# Fitting an antibody to the strands and loops of phage protein G5P

The surface covered by this antibody Fv consisted of a few strands and a neighbouring loop, where acidic and hydrophobic side chains lay close together. It belonged to the DNA-binding protein G5P from Xanthomonas phage phiLf. All structures and outcomes here were computed, so gains and losses reflect predicted interface quality, not measured affinity.

Target sequence: MKVQIMSSAVAVRSFPAREGKPATHFREQTAAVLREGDFPLPFTIGLDEDQPPYGEGFYIIDPKSLQNNKFGGLEFGRRIRLIPDLTAKLQQQPAKVG

Starting antibody: VH: QVQLQESGPGLVKPSETLSLTCTVSGFSLTDYHLHWVRQAPGKGLEWLGVISKNGIKAYNTPFTSRLTISVDTSKNQFSLKLSSVTAADTAVYYCARSDGASLPHWGQGTLVTVSS VL: EIVLTQSPDFQSVTPKEKVTITCRASQSLRSKFHWYQQKPDQSPKLLIKHISTLESGIPSRFSGSGSGTDFTLTINSLEAEDAATYYCQQTFTLRVTFGQGTKLEIK

Co-folded model of the target and the binder:
């Protein structure tokens, strides 16, 4: 399942501190699933607190992003993880600066 | 029966914000992805961005800092705001609706001129 | 960004002749490749979707073909009303791109 990241831009959504709990911040990027026969599906991908943003490019969904639901079916876990699409990288790998 | 119509001021001063509205009929805004495309005089088509039927926005890279697309379902409208305009933003602006992976439905276009 | 390069930029053509316009993509595409016609002072009109599928109401003299990176629009017998600018488009990626356009004139 291919995913595109168009920009490294990160949106931050914040929730204020509450009785004894610290403020919460969510870091997100816009991504799209590339699908046959339909327009790319835009979605929001969450980043962990210390995770650097994904750079512009093509990715695949890391299979570790999947987990079971309580009925034994498949669902995505708390965090969708992306890994670079190595097929695209091999075709576009830049030469070392000489 | 599907109709889209752009509206807004035809003249905008440099450094100001260009603001356009697309009024739709014959479909629900929340069922389709909605696009803005522009065309500078004598030039080709340039895609600006999309708002998905679920409200997720994606903008063409040169416009990520200046462009806002939004929807007002109560008015059957979606809008474009482009901040800090220059003469390079003079163009005919089109709204369009996707159908699957293509764009069969376009508004008539509205010319916006950026000039002092 | 996927760059679409059309050829030729401009063509002057006699009525009833066969016209071929090409579009080359900077990377391999799948079925998400489309052709549009734009007449002066009009909005773009979808001609062909998904490489080769004619949009409803488009005359059968228009056809599309190609795969991978190389795509072709053919007008089998040019009519005077076909004088227009033609654009290819890809929607394979979220960043939609168009070719630079091919202007057809009669004569």
């Amino acid at each position: 399942m291919k995913v595109q990241i168009m920009s490294s831009a990160v949106a931050v959504r914040s929730f204020p501190a509450r009785e004894g709990k610290p403020a919460t911040h969510f870091r997100e990027q816009t991504a799209a699933v590339l699908r046959e026969g339909d327009f790319p599906l835009p979605f929001t991908i969450g980043l962990d607190e210390d995770q650097p943003p994904y750079g512009e490019g093509f990715y695949i969904i890391d299979p570790k992003s999947l987990q079971n639901n309580k009925f034994g079916g498949l669902e995505f876990g708390r965090r969708i993880r992306l890994i670079p699409d190595l097929t695209a990288k091999l075709q576009q790998q830049p030469a070392k600066v000489g | 029966q599907v109709q889209l119509q752009e509206s807004g001021p035809g003249l905008v001063k440099p450094s100001e914000t260009l603001s356009l509205t697309c009024t739709v009929s014959g479909f629900s805004l929340t069922d389709y992805h909605l696009h803005w495309v522009r065309q500078a005089p004598g030039k080709g088509l340039e895609w600006l961005g999309v708002i998905s039927k679920n409200g997720i926005k994606a903008y063409n890279t040169p416009f990520t800092s200046r462009l806002t697309i939004s929807v007002d379902t109560s008015k059957n409208q979606f809008s474009l705001k482009l901040s800090s305009v220059t003469a390079a933003d003079t163009a005919v602006y089109y709204c369009a609706r996707s159908d699957g992976a293509s764009l069969p439905h376009w508004g008539q276009g509205t010319l916006v001129t950026v000039s002092s | 960004e996927i760059v679409l390069t059309q050829s030729p930029d401009f063509q002057s053509v006699t009525p009833k002749e066969k016209v071929t316009i090409t579009c080359r993509a900077s990377q391999s595409l799948r079925s998400k490749f489309h052709w549009y016609q734009q007449k002066p002072d009009q909005s773009p009109k979808l001609l062909i979707k998904h490489i080769s599928t004619l949009e409803s109401g488009i005359p059968s003299r228009f056809s599309g073909s190609g795969s991978g990176t190389d795509f072709t629009l053919t007008i089998n017998s040019l009519e005077a009303e076909d004088a227009a600018t033609y654009y290819c488009q890809q929607t394979f990626t979220l960043r939609v791109t168009f070719g630079q356009g091919t202007k057809l004139e009669i004569k």

Antibody residues are marked HC (heavy chain) or LC (light chain) and numbered sequentially along each chain; unmarked residues belong to the target. Each variant was built on and compared with the template, the best design up to that point.

## CDR-L3 and CDR-H3

The first variant, LC T93Y, was predicted to be deleterious. In CDR-L3, LC Thr93 had rested against the target's Gln4 and Phe58. Tyrosine kept Phe58, gave up Gln4 and reached Leu34 and Leu90. Its wider reach brought no advantage, perhaps because the ring was too bulky for this spot.

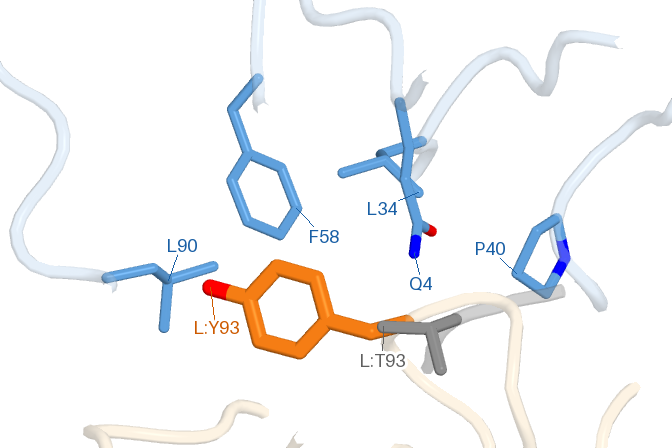
LC T93Y near Gln4, Leu34, Phe58 and Leu90, with the old side chain gray, the new one orange and target residues blue. In every panel, a dashed line is a polar contact in that particular model; the text follows the consensus of the predictions, so the two can differ.

Next door, LC L94P produced a large predicted loss. The leucine had touched Met6, Ala32, Phe39 and Pro40 while its backbone hydrogen-bonded to Gln4. With proline, the antibody could not be placed reliably. Proline restricts the backbone and lacks an amide hydrogen, so it may have disrupted both the loop shape and that bond.

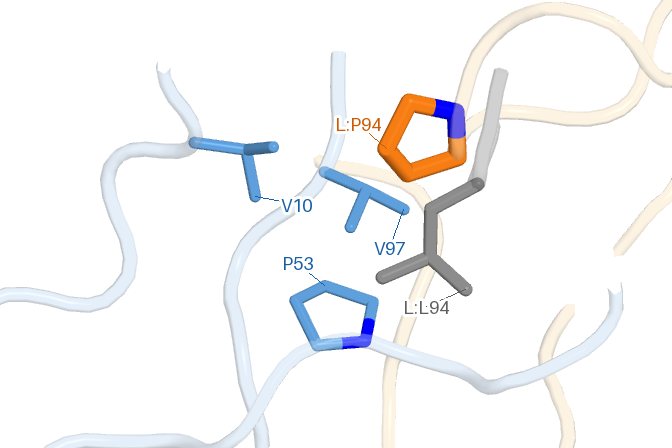
LC L94P, with the old antibody overlaid on the new pose and target Val10, Pro53 and Val97 drawn.

HC G100E, in CDR-H3, also gave a predicted loss. Glycine had grazed Asp38 and Phe39, whereas glutamate brushed Gly37 and Asp38. Elsewhere, the salt bridge from LC Arg30 to Glu36 disappeared, as did the contact between HC Ile56 and Phe43. An added carboxylate was plausibly a poor neighbour for an already acidic loop.

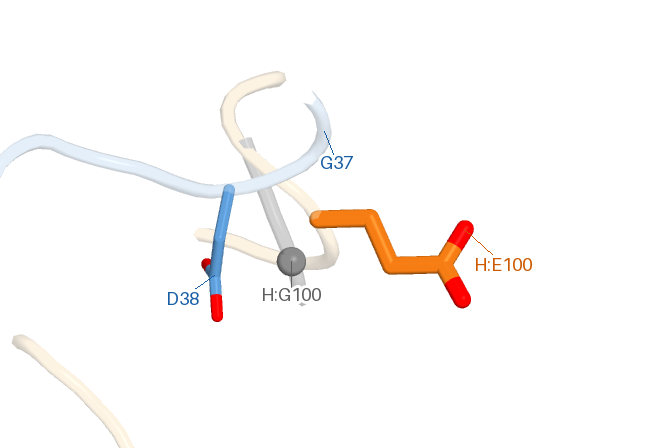
HC G100E beside target Gly37 and Asp38.

Combining HC I56V, HC A101V, LC T93L and LC L94F was predicted to be strongly deleterious. The original residues had spanned much of the site, from Pro42 and Phe43 through Asp38 to Met6 and Phe58, and the variant had no dependable binding orientation. Three of the mutations added bulk, which suggests crowding, but none could be blamed individually.

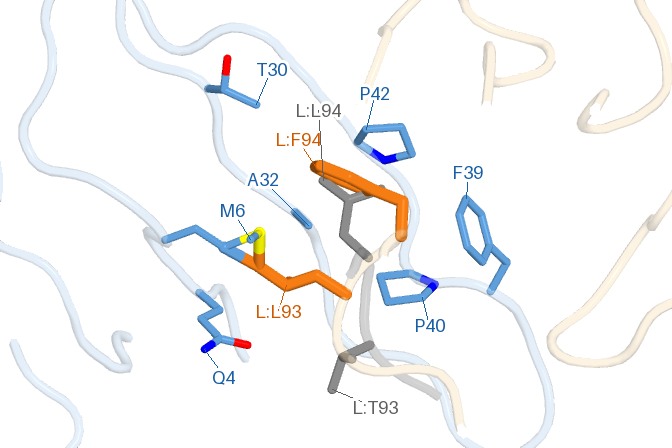
LC L94F and LC T93L, with target residues including Gln4, Met6, Phe39 and Pro40.

## The acidic loop and the patch around Met6

A predicted loss followed from HC S52G, LC R30D, LC S31D and LC L94V together. Glycine gave up the serine's contact with Pro42, while valine kept the leucine's partners. In CDR-L1, two aspartates now sat near the negatively charged Glu36, where arginine had offered a salt bridge, and LC Lys32 lost its contacts with Glu36 and Asp38. Repulsion may have contributed, although the mutations were not separated.

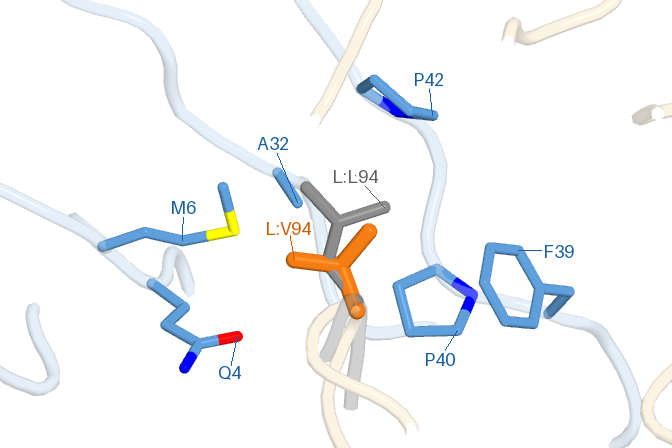
LC L94V within the combined variant, near target Gln4, Met6, Ala32, Phe39 and Pro40.

On its own, LC L94V was still predicted to be deleterious. Valine retained the backbone bond to Gln4 and the same hydrophobic neighbours. LC Lys32 stopped leaning on Asp38, but the heavy chain added contacts, so the contacts did not clearly explain the loss. The shorter, β-branched side chain may have filled the patch less snugly than leucine.

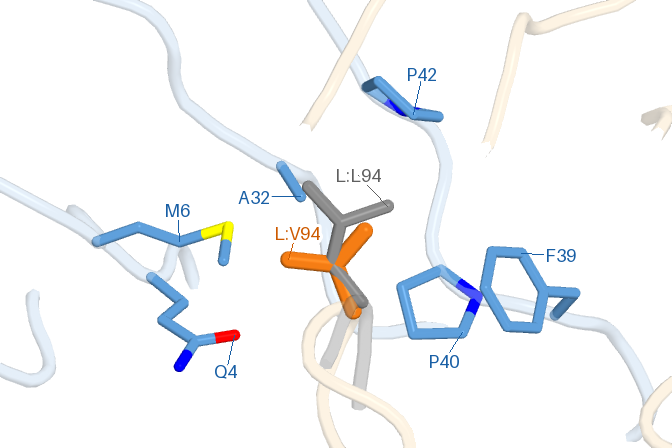
LC L94V alone, among target Gln4, Met6, Ala32, Phe39 and Pro40.

The variant carrying HC H33N, HC N54E, LC R30E and LC T93I was predicted to be neutral. Asparagine only skimmed Phe39, against which the CDR-H1 histidine had packed, and HC position 54 had no stable partner before or after. Isoleucine kept Phe58 but lost Gln4. Glutamate replaced the salt bridge to Glu36 with a like-charge pairing, so either that bridge mattered little or another mutation compensated. The template stayed unchanged.

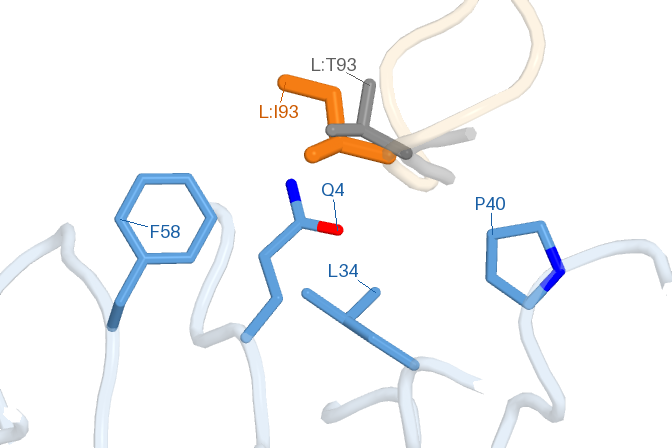
LC T93I with target Gln4, Leu34, Pro40 and Phe58.

HC H33V, LC K32S, LC R95V and LC V96K jointly led to a predicted loss. In the template, HC His33 and LC Val96 had touched Phe39, LC Arg95 had lain against Met6, and LC Lys32 had hydrogen-bonded to the backbone of Arg35 and Asp38. The variant docked differently: HC Val33 met Asp50, LC Ser32 bonded to Glu49, LC Val95 met Val97, and LC Lys96 found no steady partner. Removing several supports at once probably made the original site less attractive.

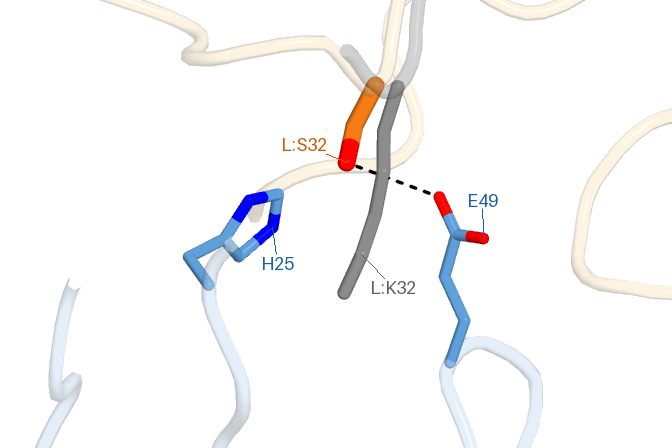
LC K32S, with the old antibody overlaid on the new pose and target His25 and Glu49 drawn.

## From Phe58 across to Pro42 and Phe43

Together, HC I56V, LC F33L, LC T93I and LC R95P were predicted to be beneficial, and all four entered the template. In CDR-H2, valine covered Pro42 and Phe43 as isoleucine had, while LC position 33 remained without a lasting target contact. LC Ile93 traded Gln4 for Leu34 and kept Phe58, a reasonable setting for a nonpolar side chain. LC Pro95 preserved the arginine's contact with Met6 and may have stiffened CDR-L3. The gain could be assigned only to the group.

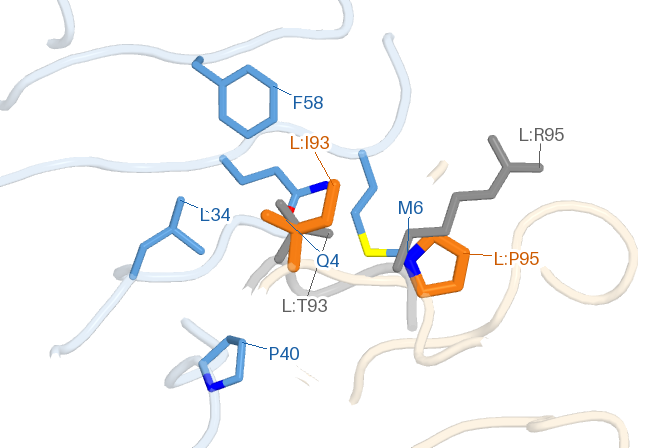
LC T93I and LC R95P near target Gln4, Met6, Leu34 and Phe58.

On this template, HC A101Y caused a large predicted loss. The CDR-H3 alanine had sat against Asp38. Tyrosine lay on Gly37 instead, and HC His33 parted from Phe39. Although the light chain picked up contacts, the large ring seemed to disturb how the heavy chain met the loop.

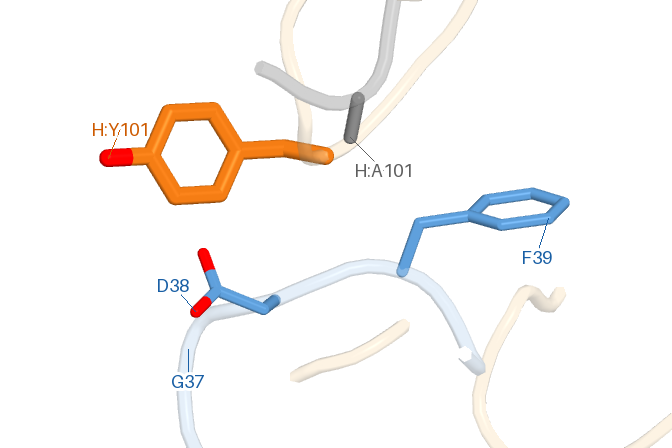
HC A101Y beside target Gly37, Asp38 and Phe39.

The reversion HC V56I made no appreciable difference to the prediction, so valine stayed. Both side chains covered Pro42 and Phe43, a surface apparently indifferent to one extra carbon. This suggested that the earlier gain had come from among the light-chain mutations.

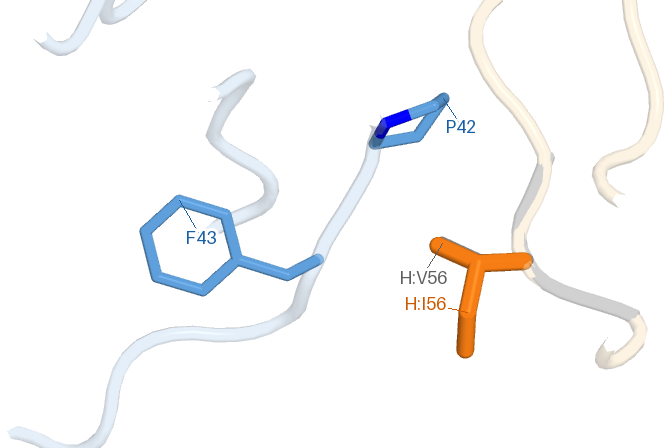
HC V56I at target Pro42 and Phe43, with the old antibody overlaid on the new pose.

## Around Phe39 and Pro40

LC F92H brought a predicted gain and was carried forward. Both rings made only glancing contact with Leu34 and Pro40, so direct packing did not explain the result. LC Lys32 regained a contact with Glu36 that the template had lacked, raising the possibility that the smaller, more polar ring helped indirectly.

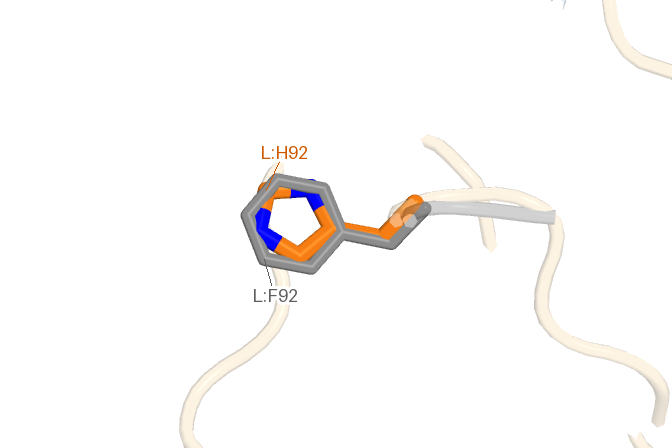
LC F92H, with no target residue near enough to be drawn.

LC V96A was predicted to be neutral and was not kept. Alanine still reached Phe39, as valine had. That target residue gained a contact with HC Trp47 and a backbone hydrogen bond with HC Gly100 but lost HC His33, and the salt bridge from LC Arg30 to Glu36 also went. These shifts may have roughly cancelled.

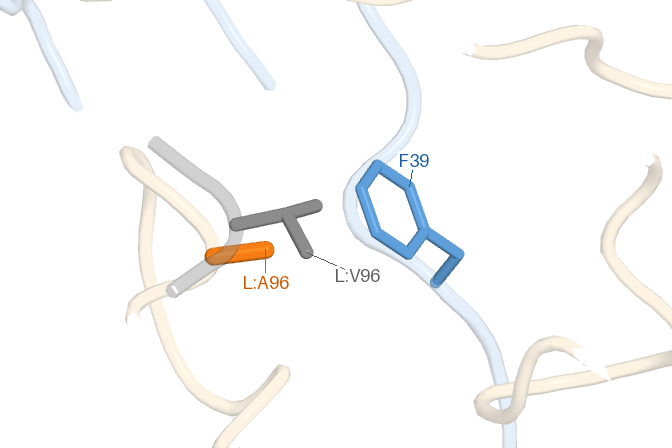
LC V96A next to target Phe39.

With HC L103F came a slight predicted gain, and the mutation joined the template. The CDR-H3 leucine had made no consistent contact with the target, whereas phenylalanine reached Phe39. The larger aromatic side chain probably helped close the pocket around the target's ring.

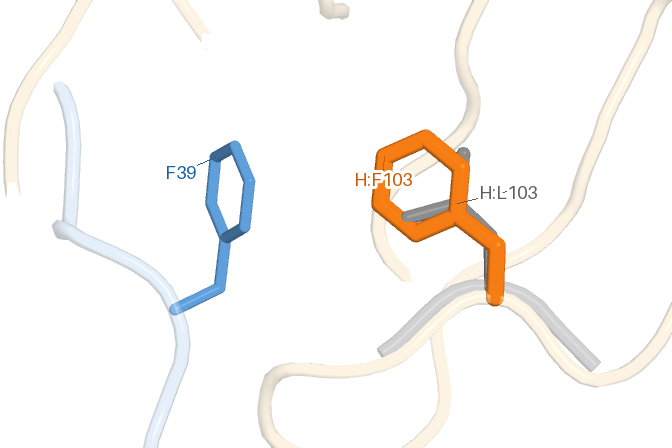
HC L103F next to target Phe39.

## The whole interface

That last variant was the best overall, a large predicted gain over the start, although its interface was modelled with only moderate confidence. It carried HC I56V and HC L103F, along with LC F33L, LC F92H, LC T93I and LC R95P.

Final antibody: VH: QVQLQESGPGLVKPSETLSLTCTVSGFSLTDYHLHWVRQAPGKGLEWLGVISKNGVKAYNTPFTSRLTISVDTSKNQFSLKLSSVTAADTAVYYCARSDGASFPHWGQGTLVTVSS VL: EIVLTQSPDFQSVTPKEKVTITCRASQSLRSKLHWYQQKPDQSPKLLIKHISTLESGIPSRFSGSGSGTDFTLTINSLEAEDAATYYCQQTHILPVTFGQGTKLEIK

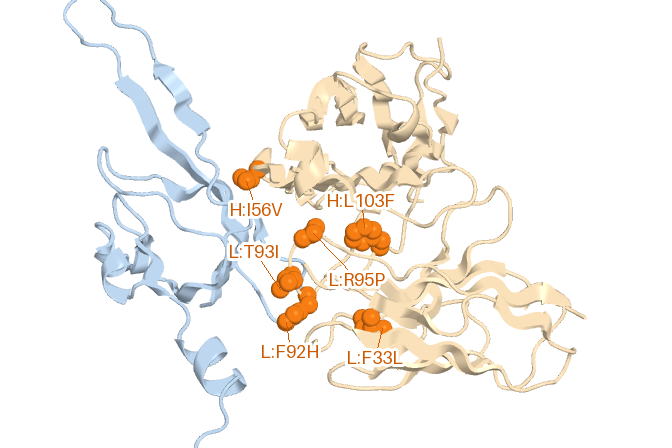
The final complex, with the target pale blue, the antibody pale orange and side chains that differ from the start as orange spheres.

The predictions favored an antibody that enclosed the target's Phe39 between both chains, using HC His33, HC His35, HC Val50, LC Thr91 and LC Val96, with a small benefit from phenylalanine at HC 103. They preferred leucine at LC 94, lying across Met6, Phe39 and Pro40 with its backbone bonded to Gln4. Histidine was favored over phenylalanine at LC 92, while LC Ile93 and LC Pro95 were supported only as part of a group. Valine or isoleucine served at HC 56, and valine or alanine at LC 96.

Along the acidic loop, the favored design kept small residues at HC 100 and HC 101 and a lysine at LC 32 to bond with the target's backbone; the case for the LC Arg30 salt bridge was weaker. The predictions argued against proline or valine at LC 94, tyrosine at LC 93 or HC 101, and glutamate at HC 100.